# Side-chain changes in a minibinder against XerD

The target is the Tyr recombinase domain of the tyrosine recombinase XerD from Corynebacterium glutamicum.

Target sequence: HLPDTLSINEVALLIDAIPHSDIATPVDLRDRALVELLYGTGARISEAIGLAVDDVSEMPEVLRITGKGSKQRIVPFGSMAQQAVREYLVRARPALSKGKSHALFLNQRGGPLSRQSAWAVLKKTVERAGLDKDISPHTLRHSFATHLLEGGADVRVVQELLGHSSVTTTQIYTHITADSLREVWR

Starting binder sequence: NRRLRRLREDVLEVALSFIIFAAIAKAAKKHGAFGAMRRYIDDTIRWLKRKVRKLKRRLRRVRDDGDHDDDDQELLQILEEQLEAIEEFLEEME

The two are predicted to dock like this:
């Protein structure tokens, strides 16, 4: 059982390969926001492209992700994903928008970014980073899960973040104590 | 009651963010990638510290603003301890 994953160094290379700062085009900023969001939340591509601007505009601490069967889960919306999404919303999305779509991620025609196009972004980014890897649409999600487990995250928390668990948010709450928080970093 | 419930939920959200961050940082350290991830780590520490400080202020206001029964006082103590645990490790990571 060897999932299709990238190492943490490879993820860093992947993100660094996307143009950033003053030289980034609107598409570069969109692509960076998409990749940062996928890795930072473990969301499926289909879930990420299903987000609306209103889901992120207040930069909430968590995102509500709707998965298969209309089941929802909460994932952390961390600082790097927030930064990338804010930059996209401010510097890029207005240039892509035709005023007709509420989707967070837009194609160059101003419509919602398709799943096929989002997958193409990931493939292009891997090629740009010079990574010799056979990736799948789930590679960043599996890498996120693997990195969390390698860092000692509770498997039940990881399963909930990925939408694999029947464990409720309340049940996860009972496992987050001051003692368990202190044990996370040893 | 409603204020305390909302506070509990917000503390949980920050705690989940901390757990995710700590796991990624530990994995980066294990694989010799801490330097490559240094800016991400430093920025996330600052971000989490801001969230913890804001939540500690809200906790004090909730504690001071009401007549709390024993169950509410116990919950307020639990939330305070959770925030302090997070803060302790964020300061050590610097």
């Amino acid at each position: 059982h060897l999932p299709d994953t990238l190492s943490i160094n490879e993820v860093a290379l992947l993100i660094d390969a996307i143009p950033h700062s003053d030289i980034a085009t609107p598409v570069d900023l969109r692509d960076r926001a998409l990749v940062e969001l996928l890795y930072g939340t473990g969301a499926r591509i289909s879930e990420a492209i299903g987000l609306a601007v209103d889901d992120v505009s207040e930069m909430p601490e968590v995102l509500r992700i709707t998965g298969k069967g209309s089941k929802q889960r909460i994932v952390p919306f961390g600082s790097m994903a927030q930064q990338a999404v804010r930059e996209y919303l401010v510097r890029a999305r207005p240039a892509l928008s035709k005023g007709k779509s509420h989707a967070l991620f837009l194609n160059q025609r101003g419509g919602p970014l398709s799943r096929q196009s989002a997958w193409a972004v990931l493939k292009k980014t891997v090629e740009r980073a010079g990574l010799d890897k056979d990736i799948s649409p789930h590679t960043l999600r599996h890498s996120f899960a693997t990195h969390l487990l390698e860092g000692g995250a509770d498997v039940r928390v990881v399963q909930e973040l990925l939408g694999h668990s029947s464990v409720t948010t309340t049940q996860i709450y009972t496992h987050i104590t001051a003692d368990s928080l202190r044990e996370v970093w040893r | 009651n409603r204020r305390l419930r909302r506070l509990r939920e917000d503390v949980l959200e920050v705690a989940l963010s901390f757990i995710i961050f700590a796991a990624i940082a530990k994995a980066a350290k294990k694989h010799g990638a801490f330097g490559a991830m240094r800016r991400y780590i430093d920025d996330t520490i600052r971000w989490l510290k801001r969230k913890v400080r804001k939540l500690k202020r809200r906790l004090r206001r909730v504690r001071d603003d009401g007549d709390h029964d024993d169950d509410d006082q116990e919950l307020l103590q639990i939330l305070e301890e959770q925030l302090e645990a997070i803060e302790e490790f964020l300061e050590e990571m610097e």

Every structure and change in binding described here is a computational prediction, not an experimental observation.

## Helices 1 and 2 and their connecting loop

The first mutant carries Tyr40Arg in binder helix 2, and the predicted effect is strongly positive. The tyrosine rests against target Met80. Arginine keeps that contact and adds a salt bridge to target Glu36, so it probably suits this spot by offering both a long aliphatic stem and a charged tip. This mutant becomes the working design.

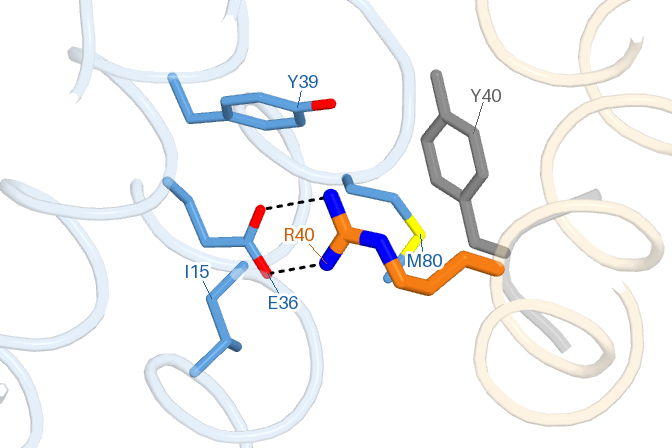
Tyr40Arg, with the old side chain in gray, the new one in orange, and target Ile15, Glu36, Tyr39 and Met80 in blue. Only one of the repeated predictions is pictured each time, with dashes for its possible hydrogen bonds; some don't hold up in repeat predictions, and the text doesn't count them.

Phe18Gly and Ile24Thr, made together in helix 1, have a strongly negative predicted effect. Binder Phe18 leans on target Leu181, whereas glycine holds no lasting contact. Binder Ile24 sits against target His147 and Leu148, while threonine only grazes the surface. Both mutations remove hydrophobic bulk, and glycine may also loosen the helix, but this mutant cannot apportion the blame. Neither is kept.

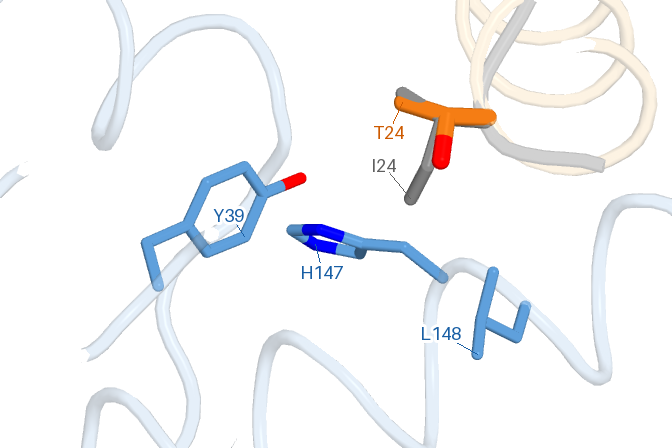
Ile24Thr beside target Tyr39, His147 and Leu148.

For Ala36Asn in helix 2, the predicted effect is negative. Alanine just brushes target Asn9 and Ala12; asparagine hydrogen-bonds to the backbone of Ala12 and meets target Asp16. Elsewhere, however, binder Ala33 lets go of target Ile8, and binder Trp47 of target Gln82. Fitting the larger polar group may cost more than its bond returns, and alanine stays.

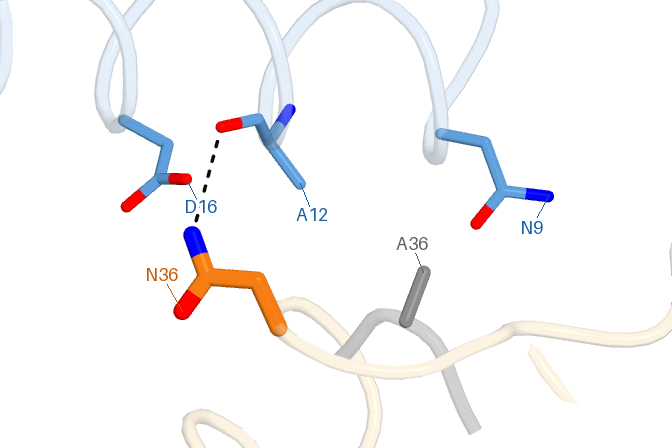
Ala36Asn with target Asn9, Ala12 and Asp16.

In the loop between these helices, Phe34Ser has a positive predicted effect. Phenylalanine has no stable partner on the target. Serine settles against target Asn9, hydrogen-bonding through both backbone and side chain, and the backbone of binder Gly32 bonds to Asn9 as well. The gain could come from these bonds or simply from ridding the loop of an idle aromatic ring. Ser34 joins the working design.

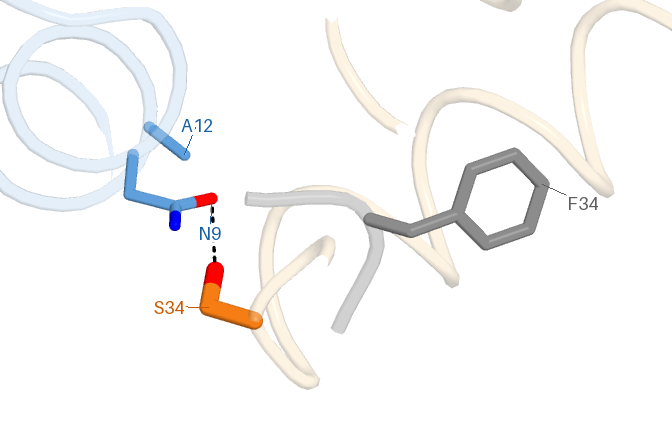
Phe34Ser near target Asn9 and Ala12, with the old binder superimposed on the new pose.

Met37Gln, in helix 2, gives a large negative predicted effect and is set aside. Methionine lies across target Ile8 and Ala12, and glutamine retains only Ile8. Since the side chains are similar in length, the likely problem is polarity: an amide is a poor match for this hydrophobic face of a target helix.

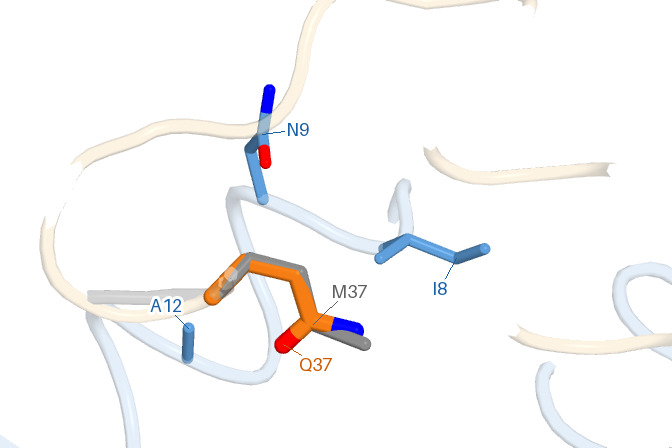
Met37Gln alongside target Ile8, Asn9 and Ala12.

## Around target Leu148 and the C-terminal helix

The next mutant combines Ala23Arg in helix 1 with Glu81Gln in helix 3, and its predicted effect is strongly negative. In the working design, binder Ala23 nestles against target Leu148 and Gly151, while binder Glu81 only skims target Ala178 and Arg182. The mutant cannot be placed reliably on the target, so there are no new contacts to read. Arginine plausibly overfills the space that alanine occupies, although the mutations are not tested separately. Both are dropped.

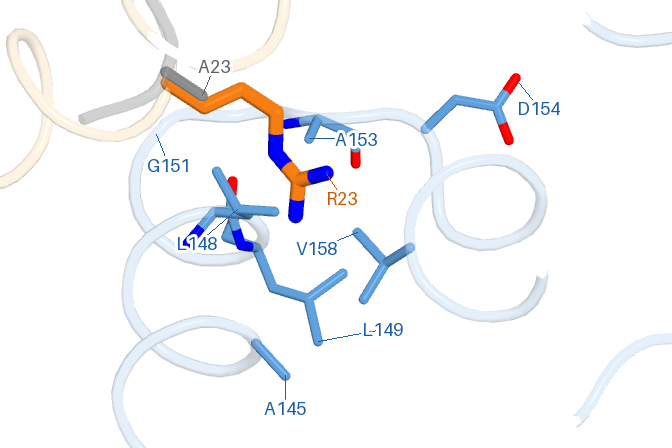
Ala23Arg, with the mutant overlaid on the earlier design's pose, among target residues including Leu148, Leu149, Gly151 and Ala153.

Further along helix 3, Glu92Arg is predicted to be neutral. Either side chain lies against target Trp185, which suggests that this contact cares little about the sign of the charge. The working design keeps Glu92.

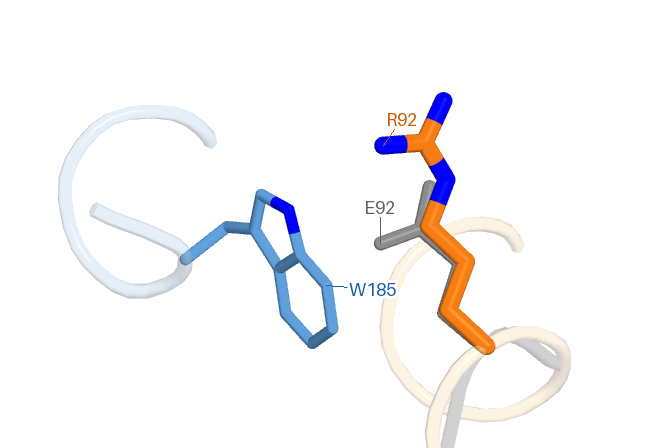
Glu92Arg next to target Trp185.

## The surfaces at target Met80 and Trp185

Asp43Phe in helix 2 and Phe89Val in helix 3 together have a positive predicted effect. Aspartate hardly reaches target Ser79, Met80 and Gln83, whereas the phenylalanine ring lies against them. Valine preserves the contact that binder Phe89 makes with target Trp185 and adds target Arg182. In helix 1, binder Phe18 also picks up target Val184. Better coverage of the Met80 patch is an attractive explanation, but neither mutation can be credited alone. Both enter the working design.

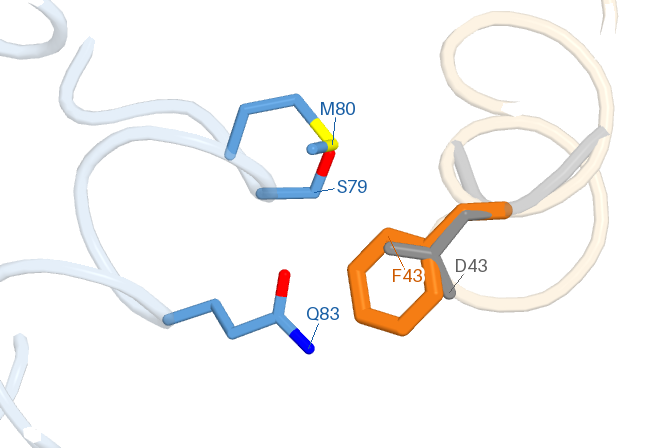
Asp43Phe with target Ser79, Met80 and Gln83.

With Arg40Ile in helix 2, the predicted effect is strongly negative. Arginine touches target Ala12 and Met80 and pairs with target Glu36. Isoleucine gives up these partners for target His20, and the binder shifts on the target. A short, branched, uncharged side chain cannot replace the salt bridge. As tyrosine also fares much worse than arginine here, the site appears to reward reach combined with positive charge. Arg40 is retained.

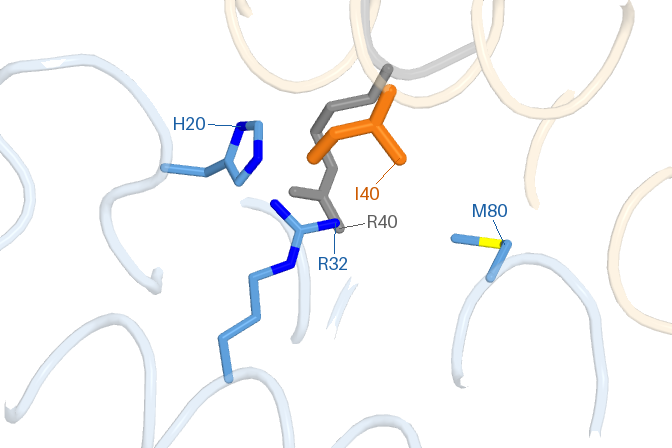
Arg40Ile with target His20, Arg32 and Met80, the old binder superimposed on the new pose.

## Near target Tyr173 and Glu61

Leu12Ile and Ala15Gly, both in helix 1, leave predicted binding essentially unchanged. Isoleucine meets target Tyr173 as leucine does, while glycine loses the alanine's contact with target Ile176. Unless the two effects cancel, the exchange of isomers is tolerated and the methyl group contributes little. The pair is not carried forward.

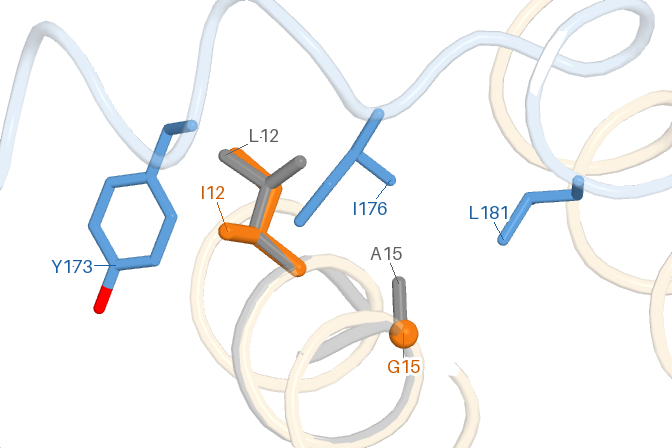
Leu12Ile and Ala15Gly near target Tyr173, Ile176 and Leu181.

The predicted effect of Lys51Arg in helix 2 is neutral. Both side chains lie along target Glu61 and form a salt bridge with it, so either long cation seems to serve. Lysine remains.

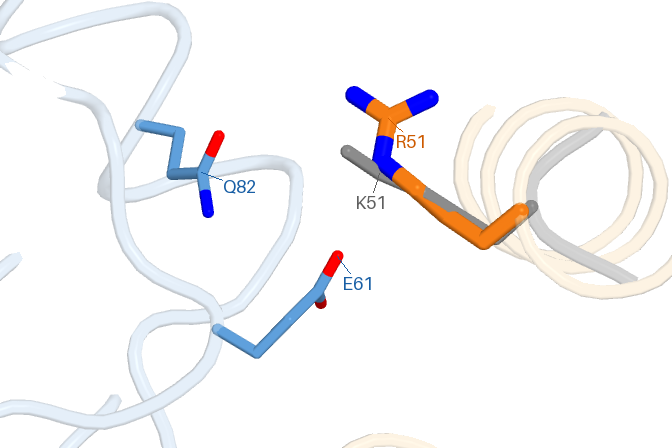
Lys51Arg with target Glu61 and Gln82.

## Polar contacts at target Asn9 and Ile176

Back in the binder's loop, Ser34Leu has a neutral predicted effect. Leucine makes no persistent contact, and the hydrogen bonds from binder residues 32 and 34 to target Asn9 disappear. Meanwhile binder His31 comes to rest on target Glu150, and binder Ala33 on target Ile8. These contacts may compensate, or the earlier gain from serine may owe more to removing phenylalanine than to bonding with Asn9. The working design keeps Ser34.

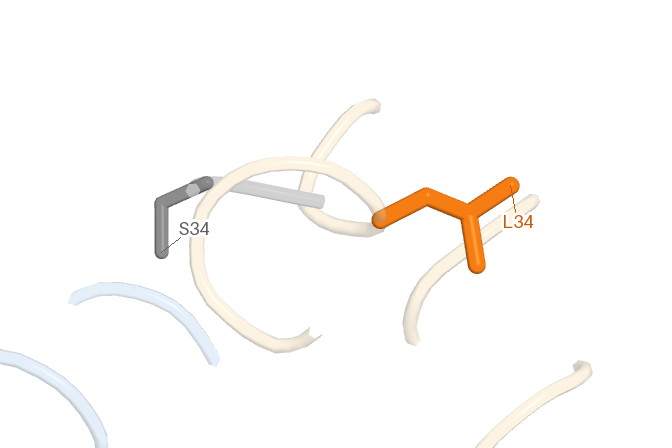
Ser34Leu, with the old binder overlaid on the new pose and no target residue near enough to be drawn.

Gln82Ile in helix 3 makes no appreciable difference to predicted binding. The binder's glutamine hydrogen-bonds to the backbone of target Ile176 and contacts target Leu181; isoleucine keeps only the Leu181 contact. The bond may be worth little relative to bonding with water, or a more hydrophobic side chain may offset its loss. Glutamine stays.

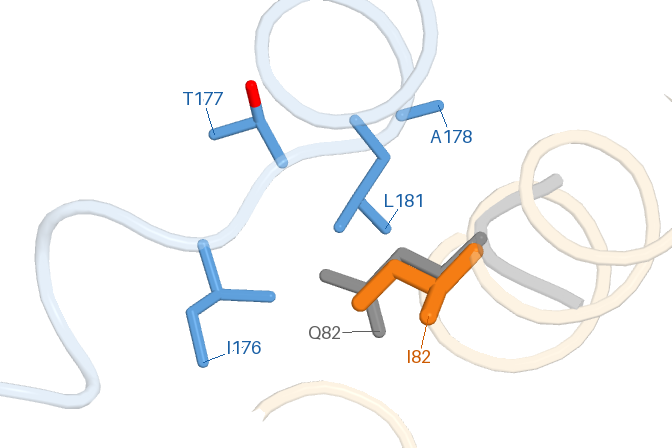
Gln82Ile beside target Ile176, Thr177, Ala178 and Leu181.

## The patch at target Tyr39, Phe144 and Leu148

For Ile24Lys in helix 1, the predicted effect is neutral. Isoleucine contacts target His147 and Leu148. Lysine runs along target Tyr39, Phe144 and Leu148 and hydrogen-bonds to the Tyr39 backbone, while binder Ile20 loses touch with Phe144. Its methylene chain probably stands in for the isoleucine, with the amino group finding a polar partner. The mutation is not adopted.

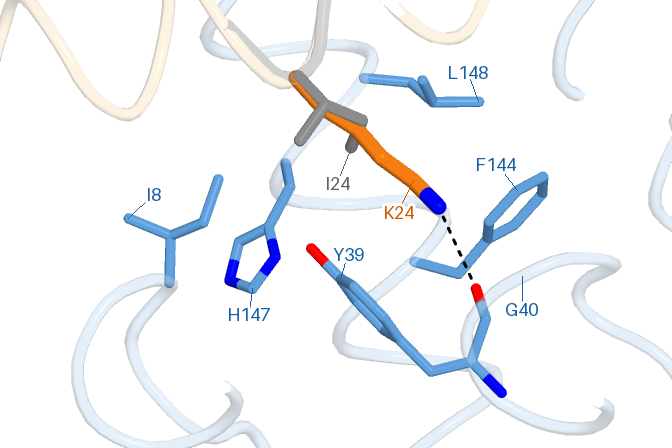
Ile24Lys among target Ile8, Tyr39, Gly40, Phe144, His147 and Leu148.

At the same position, Ile24Val is predicted to be neutral, and isoleucine is kept. One carbon smaller, valine trades the firm contacts with target His147 and Leu148 for glancing ones with target Ile8, Tyr39, Phe144 and Leu148. Close packing here thus seems dispensable. That points toward Phe18Gly as the costlier half of the earlier pair, although threonine is more polar than valine and is never tested alone.

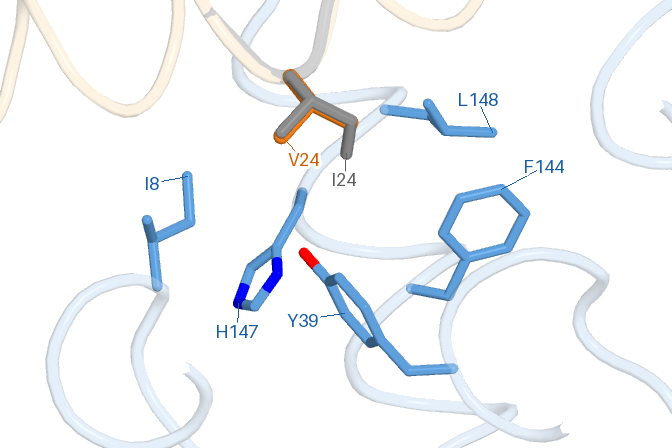
Ile24Val among target Ile8, Tyr39, Phe144, His147 and Leu148.

## The interface as a whole

The best design of the series carries Phe34Ser, Tyr40Arg, Asp43Phe and Phe89Val, and its predicted binding is far better than that of the starting binder.

Final binder sequence: NRRLRRLREDVLEVALSFIIFAAIAKAAKKHGASGAMRRRIDFTIRWLKRKVRKLKRRLRRVRDDGDHDDDDQELLQILEEQLEAIEEVLEEME

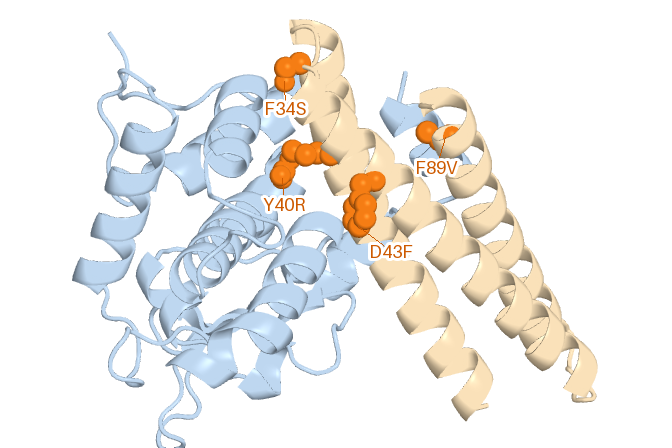
The final complex, with the target in pale blue, the binder in pale orange and the side chains that differ from the start as orange spheres.

The clearest predicted preferences fall on binder helix 2. They favor arginine at position 40, reaching target Glu36 beside Met80, and a hydrophobic methionine at 37 across target Ile8 and Ala12. Alanine is preferred to asparagine at 36. Phenylalanine at 43 and valine at 89, in helix 3, are favored as a pair.

Binder helix 1 supplies a broad hydrophobic surface, with Phe18 and Ile19 on target Leu181, and Ile20 and Ala23 on target Leu148. The predictions lean toward a bulky hydrophobe at 18 and a small residue at 23, though both inferences rest on double mutants, and positions 19 and 20 are not varied.

Elsewhere on the binder, the predictions allow latitude: isoleucine, valine or lysine at 24, serine or leucine at 34, lysine or arginine at 51, glutamine or isoleucine at 82, and glutamate or arginine at 92. They argue against phenylalanine at 34, asparagine at 36, probably glycine at 18 and arginine at 23, and most clearly against a polar amide at 37 or giving up the salt bridge at 40.